# An antibody Fv against a Streptomyces DUF5133 protein

The starting design was an antibody Fv set against a largely helical face of a DUF5133 domain-containing protein from Streptomyces. All structures and binding outcomes described here were predicted by computer, and none was measured.

Target sequence, possibly one domain of the protein: MLTPDPRYLRSLLARYADLRIAQCHGERGLEQRLEDVTYTLCVATGTTRVEDALAKADALLAAPADTASGTGPAPGGAELVA

Starting design: VH: QVQLQESGPGLVKPSETLSLTCTVSGGSVSSSSFDWGWIRQPPGKGLEWIGSIYNGGSTNYNPSLKSRVTISVDTSKNQFSLKMNSMTAADTAVYYCARAHRISLGPRVLIITGPLSYWGQGTLVTVSS VL: QSALTQPPSVSGAPGQRVAISCTGSSANIEDQTSVHWYQQLPRTAPKLLIYGNDLRKSGVPDRFSGSQSGTSASLVITGLQPEDEADYFCQSWNEITKRSVFGTGTKVTVL

Backbone model:
Amino acid sequence: MLTPDPRYLRSLLARYADLRIAQCHGERGLEQRLEDVTYTLCVATGTTRVEDALAKADALLAAPADTASGTGPAPGGAELVA
Amino acid sequence: QVQLQESGPGLVKPSETLSLTCTVSGGSVSSSSFDWGWIRQPPGKGLEWIGSIYNGGSTNYNPSLKSRVTISVDTSKNQFSLKMNSMTAADTAVYYCARAHRISLGPRVLIITGPLSYWGQGTLVTVSS
Amino acid sequence: QSALTQPPSVSGAPGQRVAISCTGSSANIEDQTSVHWYQQLPRTAPKLLIYGNDLRKSGVPDRFSGSQSGTSASLVITGLQPEDEADYFCQSWNEITKRSVFGTGTKVTVL
Repeated sequence: MLTPDPRYLRSLLARYADLRIAQCHGERGLEQRLEDVTYTLCVATGTTRVEDALAKADALLAAPADTASGTGPAPGGAELVA
Repeated sequence: QVQLQESGPGLVKPSETLSLTCTVSGGSVSSSSFDWGWIRQPPGKGLEWIGSIYNGGSTNYNPSLKSRVTISVDTSKNQFSLKMNSMTAADTAVYYCARAHRISLGPRVLIITGPLSYWGQGTLVTVSS
Repeated sequence: QSALTQPPSVSGAPGQRVAISCTGSSANIEDQTSVHWYQQLPRTAPKLLIYGNDLRKSGVPDRFSGSQSGTSASLVITGLQPEDEADYFCQSWNEITKRSVFGTGTKVTVL
């Protein structure tokens, strides 16, 4: 069974988030890039919808982390705390 | 359209505390969609990130400044603020407040901060010594 | 506290290509990070130019492009114009230290 590298999964999520931030800014022409990263997220998480991919990625990066820390497994991990 | 406006004293004496406020209009400082940041730039030099605050509580600070810095939110005035203790001449700089998008992709660990997409005009703070 | 390294200055004639490097460590810039670029005209606040390594902010000409590979990012300006003369700063978010890090800045001079 293949569990995606947390660093790779975080890079996909960062790309997805940046594209979603770009939509909030009113940038155009993002549809293909969003489709591409969504497809890759779905493949990496074994899901068919982006919502399910995001939920599973969140769970994978949180597990089996210490529930008190908000830190994912090594490497990377922790949420932004503004 | 969001606007950010820095306010506070332009002159601070050495060893005293700087207190700056950023007033937010056209948006809410308590929004879960944004981080609120402070950045400074000494005259003729580069940008230095001071720190940021999210939704009235969670802060991140530049480690080199952390011992002297507090960032806070006043939701009733729609403002966020910077306090920096023990000011010296090296702290003379233009101080900017800024906003970044924050994307929560899940409730656990998937929180990503985007670029500083909106900036105030900046306010010069001179430490007189 | 380490800043991302940029050349202090680059220059080019109108119409030429200039490139600005932004180099960090694996803690600052990795394939899993996003690098942002800001343009600062004299005596003004910085303005977001490129974000997410290669996304142009609305209104930015397509002669500006960005990329990232390994511990390095690059901003390229093709067809250099007089109005491109400014200071340029890169920025990354450090997932390990939970802090934002700016580059040292590059002055672009149009000859």

Numbering runs sequentially along each chain and follows no antibody scheme. Binder residues are labelled VH or VL, and unlabelled residues belong to the target.

The long CDR-H3 supplied most of the nonpolar contact. VH Leu105, Leu110 and Ile112 lay among the target's Leu13, Tyr16, Ala17, Leu54 and Ala57, while VH His101 and Ile103 met Ile21. The backbone of VH 108 to 110 hydrogen-bonded to Asp58. VL made a more polar set of contacts, with VL Asp54 paired with Arg15 and Arg33, and VL Tyr51 hydrogen-bonded to His25 and Glu27. This design served as the first running best.

## 1. VH 105 and VH 109

Changing VH leucine 105 to tyrosine and VH valine 109 to lysine severely impaired predicted binding. In CDR-H3, VH Leu105 had rested against Leu13, Tyr16 and Leu54, and VH Val109 against Leu61 and Ala62. The candidate could not be placed reliably on the target. Extra bulk or a new charge may have disrupted these nonpolar contacts.

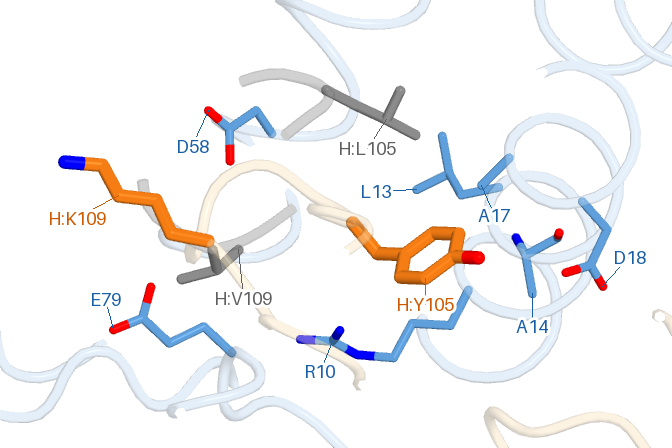
VH leucine 105 to tyrosine and valine 109 to lysine, overlaid on the earlier pose near Leu13 and Asp58, with old side chains gray, new ones orange and target residues blue. In every panel, a dashed line is a polar contact in that particular model; the text goes by what most predictions agree on, which may be fewer bonds.

## 2. VH 105 and VH 109

For VH leucine 105 to tyrosine with VH valine 109 to aspartate, the computed verdict was far worse. Again no dependable pose emerged. Since opposite charges at VH 109 fared alike, the cause could have been the shared tyrosine, any charge beside Leu61, or both.

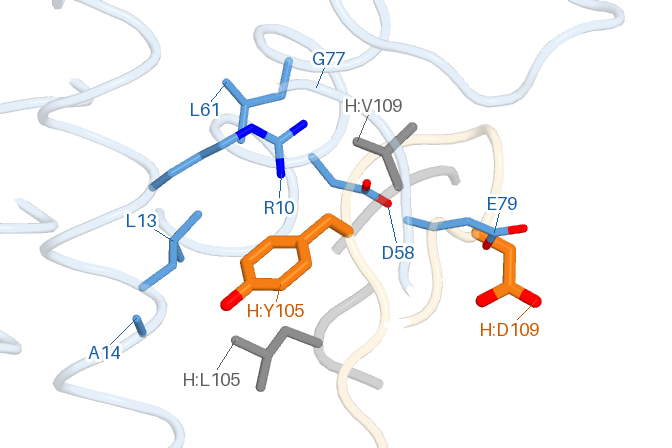
VH leucine 105 to tyrosine and valine 109 to aspartate, overlaid on the earlier pose near Leu13, Asp58 and Leu61.

## 3. VH 53 and VL 54

With VH isoleucine 53 to leucine and VL aspartate 54 to proline, predicted binding suffered greatly. VH 53, in CDR-H2, had no lasting target contact in either form. In CDR-L2, proline gave up the salt bridges to Arg15 and Arg33 and only grazed the latter, and the pose shifted.

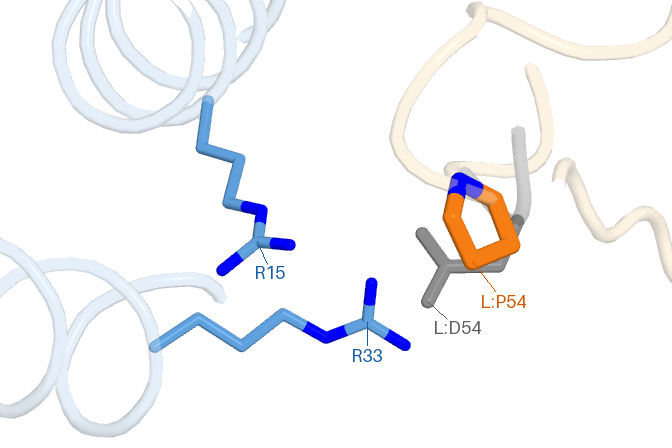
VL aspartate 54 to proline, with target Arg15 and Arg33.

## 4. VL 54

The candidate carrying only VL aspartate 54 to proline was impaired in predicted binding. The Fv shifted, the proline settled against Thr48, and VL Tyr51 lost its hydrogen bond to His25. Losing the charge that matched the arginines was a likely cause, although proline also constrains the backbone. The steeper fall in candidate 3 suggested an added cost from VH Leu53, which the contacts did not explain.

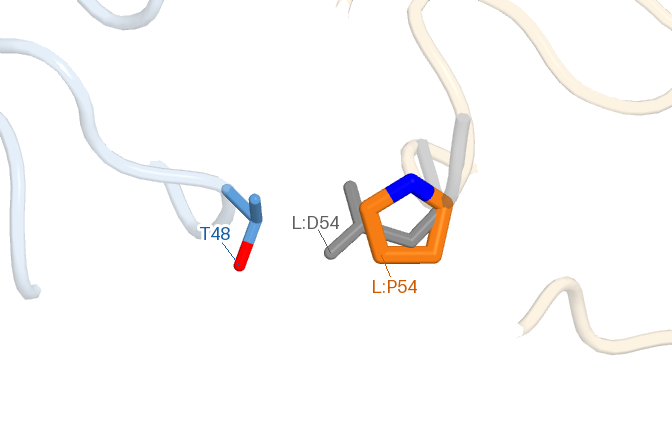
VL aspartate 54 to proline beside target Thr48, with the old binder overlaid on the new pose.

## 5. VH 110 and VL 51

Taken together, VH leucine 110 to methionine and VL tyrosine 51 to glutamate were predicted to be much worse. No trustworthy pose was found. VH Leu110 had packed against Leu13, Ala57 and Asp58, and the framework residue VL Tyr51 against Ala22, His25 and Glu27. Glutamate would remove the ring and could repel Glu27, but the flexible methionine may also have contributed.

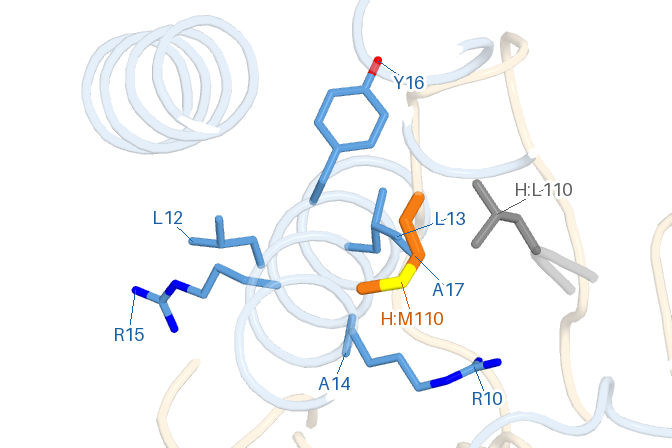
VH leucine 110 to methionine, overlaid on the earlier pose near Leu13, Tyr16 and Ala17.

## 6. VH 101

With VH histidine 101 to tyrosine, predicted binding improved. The new CDR-H3 side chain kept the packing on Ile21 and Cys24, extended it to His25, and hydrogen-bonded to the backbone of Cys24. Its longer reach apparently suited this end of the helix. This candidate became the running best.

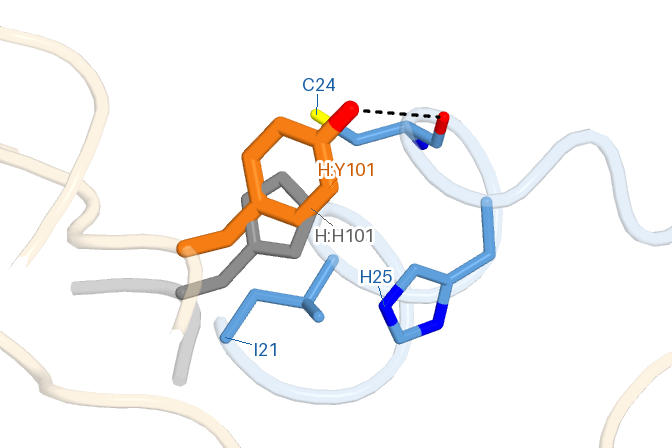
VH histidine 101 to tyrosine, with target Ile21, Cys24 and His25.

## 7. VH 108 and VH 109

Predicted binding was essentially unchanged by VH arginine 108 to histidine with VH valine 109 to threonine. Both positions still hydrogen-bonded to Asp58 but no longer packed on the stretch from Asp58 to Ala62. VH Leu110 left Ala57, while VH Leu105 and Pro107 gained contact with Leu13 and Asp58, respectively. Gains and losses may have balanced, and neither change was kept.

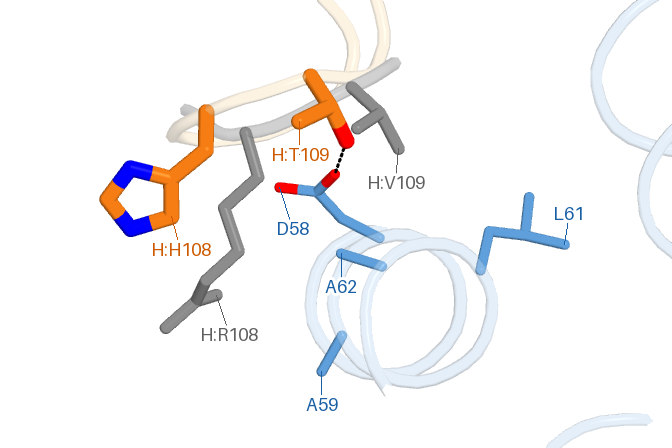
VH arginine 108 to histidine and valine 109 to threonine, with target Asp58, Ala59, Leu61 and Ala62.

## 8. VL 32 and VL 57

In a word, VL glutamine 32 to valine with VL lysine 57 to arginine was neutral in the prediction. The CDR-L1 valine stayed on Arg10 and traded Ser11 for Arg7, while the CDR-L2 arginine lay on His25 as lysine had. One set of contacts replaced a similar one, and the running best stood.

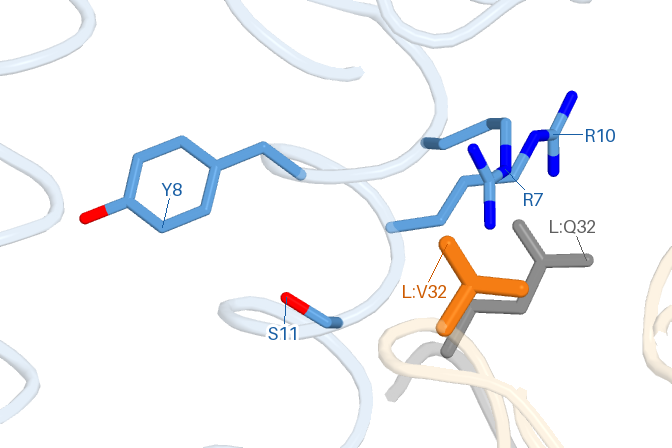
VL glutamine 32 to valine, with target Arg7, Arg10 and Ser11.

## 9. VH 106 and VH 117

Under VH glycine 106 to leucine and VH serine 117 to aspartate, both in CDR-H3, computed binding suffered badly. Glycine had only brushed Asp58, whereas leucine pressed on Leu54 and Ala55. Aspartate preserved serine's hydrogen bond to His25. The pose moved, and although VH Ile103 reached Arg20, VH 108 to 110 lost packing on Ala59, Ala62 and Leu13. The leucine may have displaced the loop, but it was not tested alone.

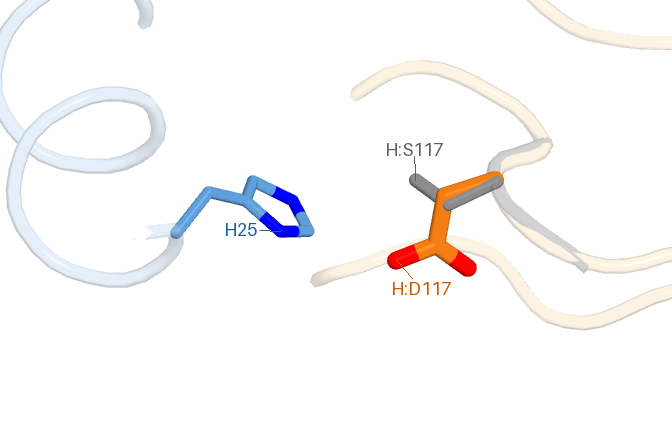
VH serine 117 to aspartate beside target His25, with the old binder overlaid on the new pose.

## 10. VH 117 and VL 58

The candidate with VH serine 117 to glycine and VL serine 58 to alanine had weaker predicted binding. Alanine retained the CDR-L2 backbone hydrogen bond to Glu27, but glycine all but lost His25. As the pose shifted, VL Tyr51 lost its bond to His25, VL Lys57 left that residue, and VH Tyr101 left Ile21. New contacts with Arg20 and Ala17 did not compensate. The pattern suggested, without proving, that VH Ser117 helped hold His25.

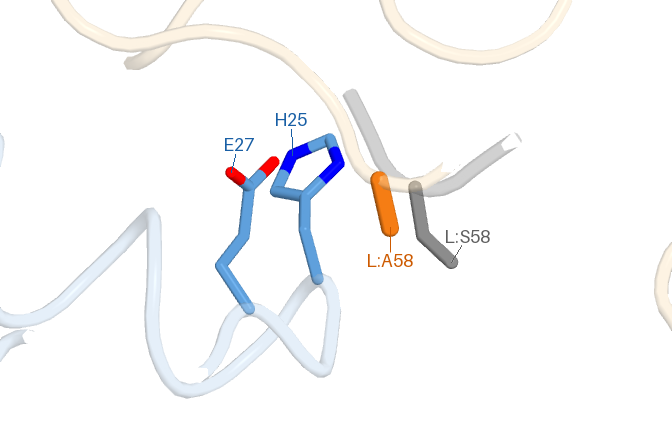
VL serine 58 to alanine, with target His25 and Glu27.

## 11. VL 34

VL serine 34 to aspartate came out about neutral in the calculation. This CDR-L1 position lost its hydrogen bond to Asp18 and brought a like charge close to it, while packing on Ala14 and Asp18. The packing may have offset the repulsion. The change was not retained.

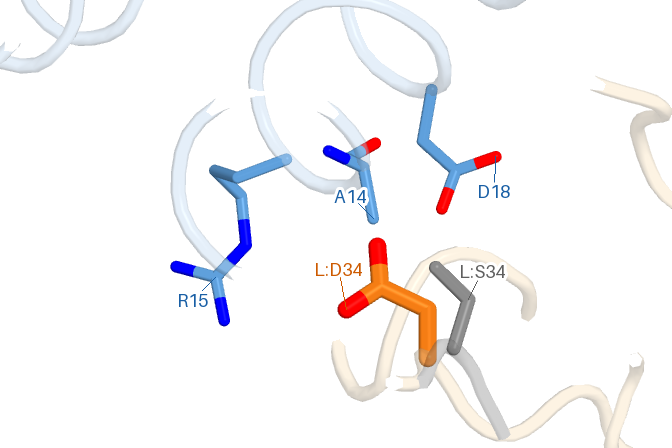
VL serine 34 to aspartate near target Ala14, Arg15 and Asp18, with the old binder overlaid on the new pose.

## 12. VL 52

With VL glycine 52 to glutamate, modelled binding suffered. The CDR-L2 glycine had made a backbone hydrogen bond to Arg15, whereas glutamate lay against Ile21 and the similarly charged Asp18. The Fv shifted, gaining some CDR-H3 packing but parting VL Glu30 from Arg7 and VH Tyr101 from Ile21, and breaking the bond from VL Tyr51 to His25. Both bulk and charge probably counted against it.

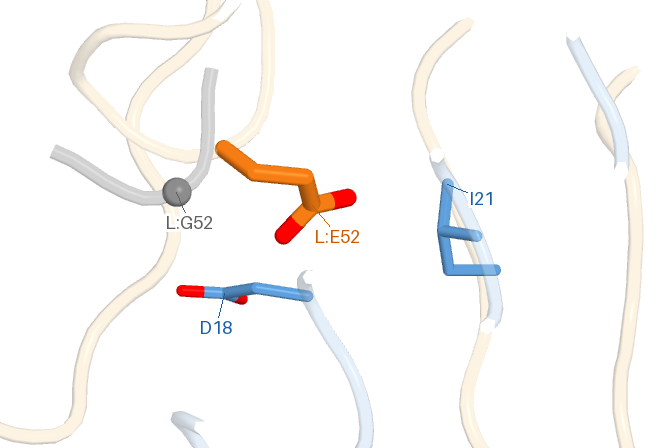
VL glycine 52 to glutamate, with target Asp18 and Ile21.

## 13. VL 95 and VL 96

Predicted binding was improved by VL glutamate 95 to methionine with VL isoleucine 96 to valine, both in CDR-L3. Glutamate had made no stable contact, but methionine lay across Arg10, Leu13 and Ala14. Valine stayed on Arg10, and VH Ile103 gained Arg20. The added nonpolar packing offered a plausible explanation, though the changes were not separated. Both joined the running best.

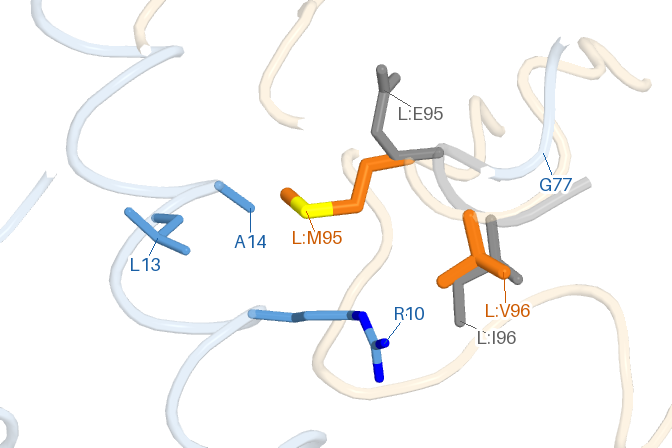
VL glutamate 95 to methionine and isoleucine 96 to valine near target Arg10, Leu13 and Ala14, with the old binder overlaid on the new pose.

## 14. VH 108 and VL 32

The computed verdict on VH arginine 108 to threonine with VL glutamine 32 to phenylalanine was neutral. Threonine kept the backbone bond to Asp58 and added a side-chain one, with packing now limited to Ala62. Phenylalanine lost glutamine's contact with Arg10. The backbone at VH 108 again seemed to matter more than its side chain, and the running best stood.

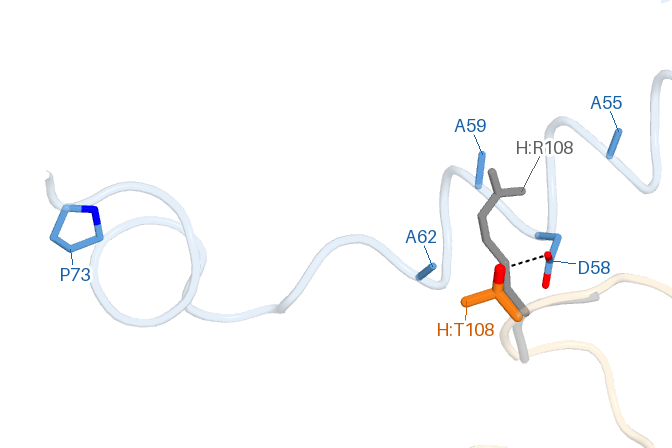
VH arginine 108 to threonine, with target Asp58, Ala59 and Ala62.

## 15. VL 56

On changing VL arginine 56 to asparagine, predicted binding was practically unaffected. Both residues merely skimmed Glu27, so the positive charge at this CDR-L2 position had probably contributed little. Arginine was retained.

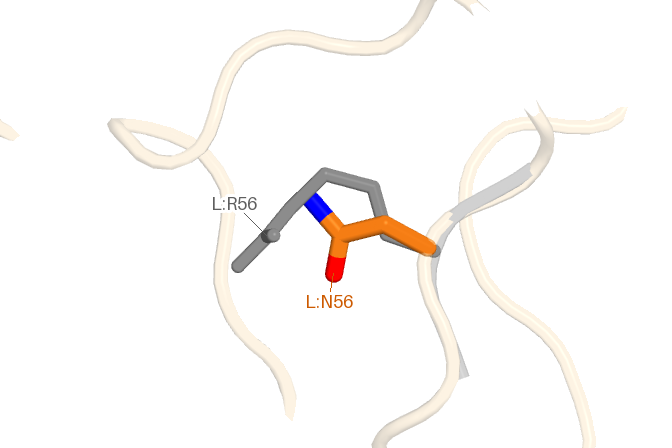
VL arginine 56 to asparagine, with no target residue near enough to be drawn.

## 16. VH 107 and VL 98

The candidate with VH proline 107 to lysine and VL lysine 98 to glutamine was about level in predicted binding. Proline had scarcely met Asp58, and lysine, whose backbone can donate a hydrogen bond, formed one to it. VL 98, in CDR-L3, remained off the target, while VL Met95 lost Leu13. These effects may have cancelled, and neither change was kept.

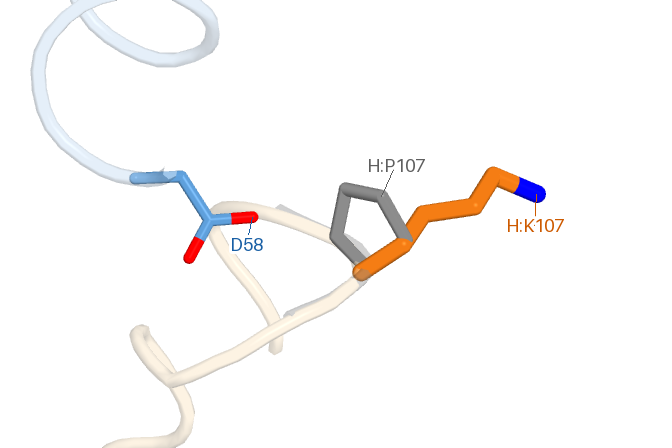
VH proline 107 to lysine, with target Asp58.

## 17. VH 56 and VL 32

VH glycine 56 to serine with VL glutamine 32 to leucine was, by prediction, better. The contacts did not explain why: VH 56, in CDR-H2, made no persistent contact before or after, and leucine gave up glutamine's packing on Arg10. Both changes were carried into the running best.

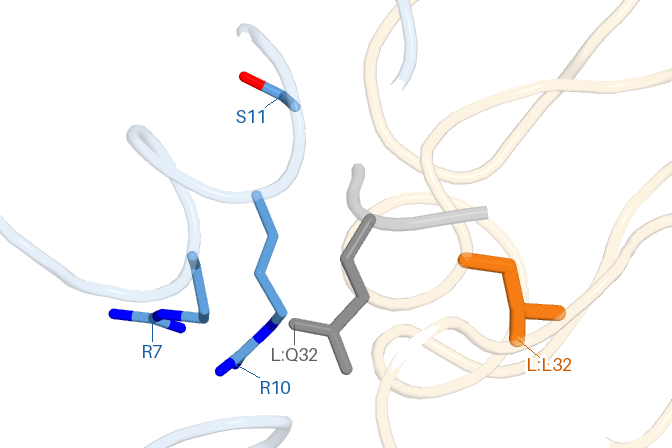
VL glutamine 32 to leucine, with target Arg7, Arg10 and Ser11.

## 18. VL 58

With VL serine 58 to lysine, expected binding hardly moved. The backbone hydrogen bond to Glu27 persisted, as it had with alanine, and the new charge formed no salt bridge. Serine stayed in place.

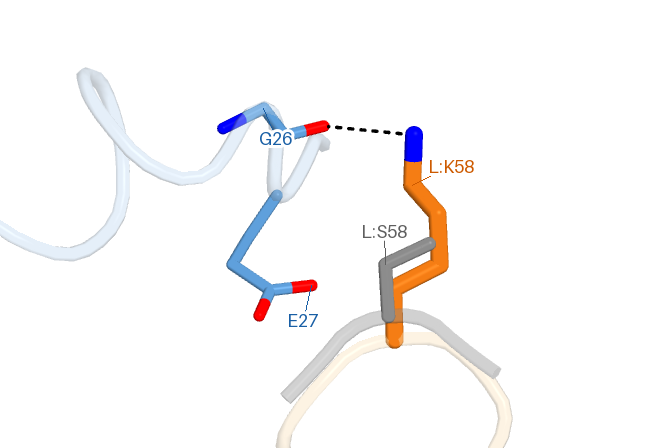
VL serine 58 to lysine, with target Gly26 and Glu27.

## The final design and what the target favored

Candidate 17 was the overall best, with a confidently modelled interface and far better predicted binding than the start. It carried VH Ser56 and Tyr101 together with VL Leu32, Met95 and Val96.

Final design: VH: QVQLQESGPGLVKPSETLSLTCTVSGGSVSSSSFDWGWIRQPPGKGLEWIGSIYNSGSTNYNPSLKSRVTISVDTSKNQFSLKMNSMTAADTAVYYCARAYRISLGPRVLIITGPLSYWGQGTLVTVSS VL: QSALTQPPSVSGAPGQRVAISCTGSSANIEDLTSVHWYQQLPRTAPKLLIYGNDLRKSGVPDRFSGSQSGTSASLVITGLQPEDEADYFCQSWNMVTKRSVFGTGTKVTVL

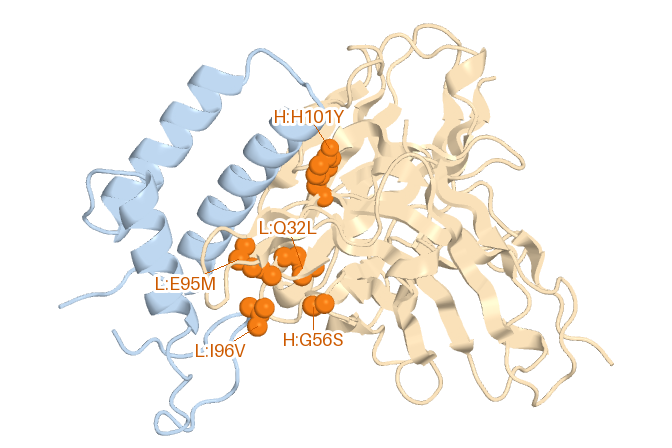
The final complex, with the target pale blue, the binder pale orange and side chains that differ from the start as orange spheres.

The predictions favored nonpolar side chains along the target's helices: leucines at VH 105 and 110 around Leu13, Tyr16, Leu54 and Ala57, isoleucines at VH 103 and 112 on Ile21 and Ala17, and methionine at VL 95 across Arg10, Leu13 and Ala14. Support for these came from contacts and paired changes. The clearest single gain was tyrosine at VH 101, against Ile21, Cys24 and His25.

Among polar contacts, the predictions favored aspartate at VL 54 facing Arg15 and Arg33, with VL Tyr51 and VH Ser117 hydrogen-bonded to His25. Asp58 and Glu27 were held in good part through the binder's backbone, which may explain the freedom of side chain at VH 107, VH 108 and VL 58.

The changes to avoid, on these predictions, were proline at VL 54 and glutamate in place of glycine at VL 52. The largest losses came from pairs, so they called for caution without convicting either member: tyrosine at VH 105 with a charge at VH 109, methionine at VH 110 with glutamate at VL 51, leucine at VH 106 with aspartate at VH 117, and leucine at VH 53 added to the VL 54 proline.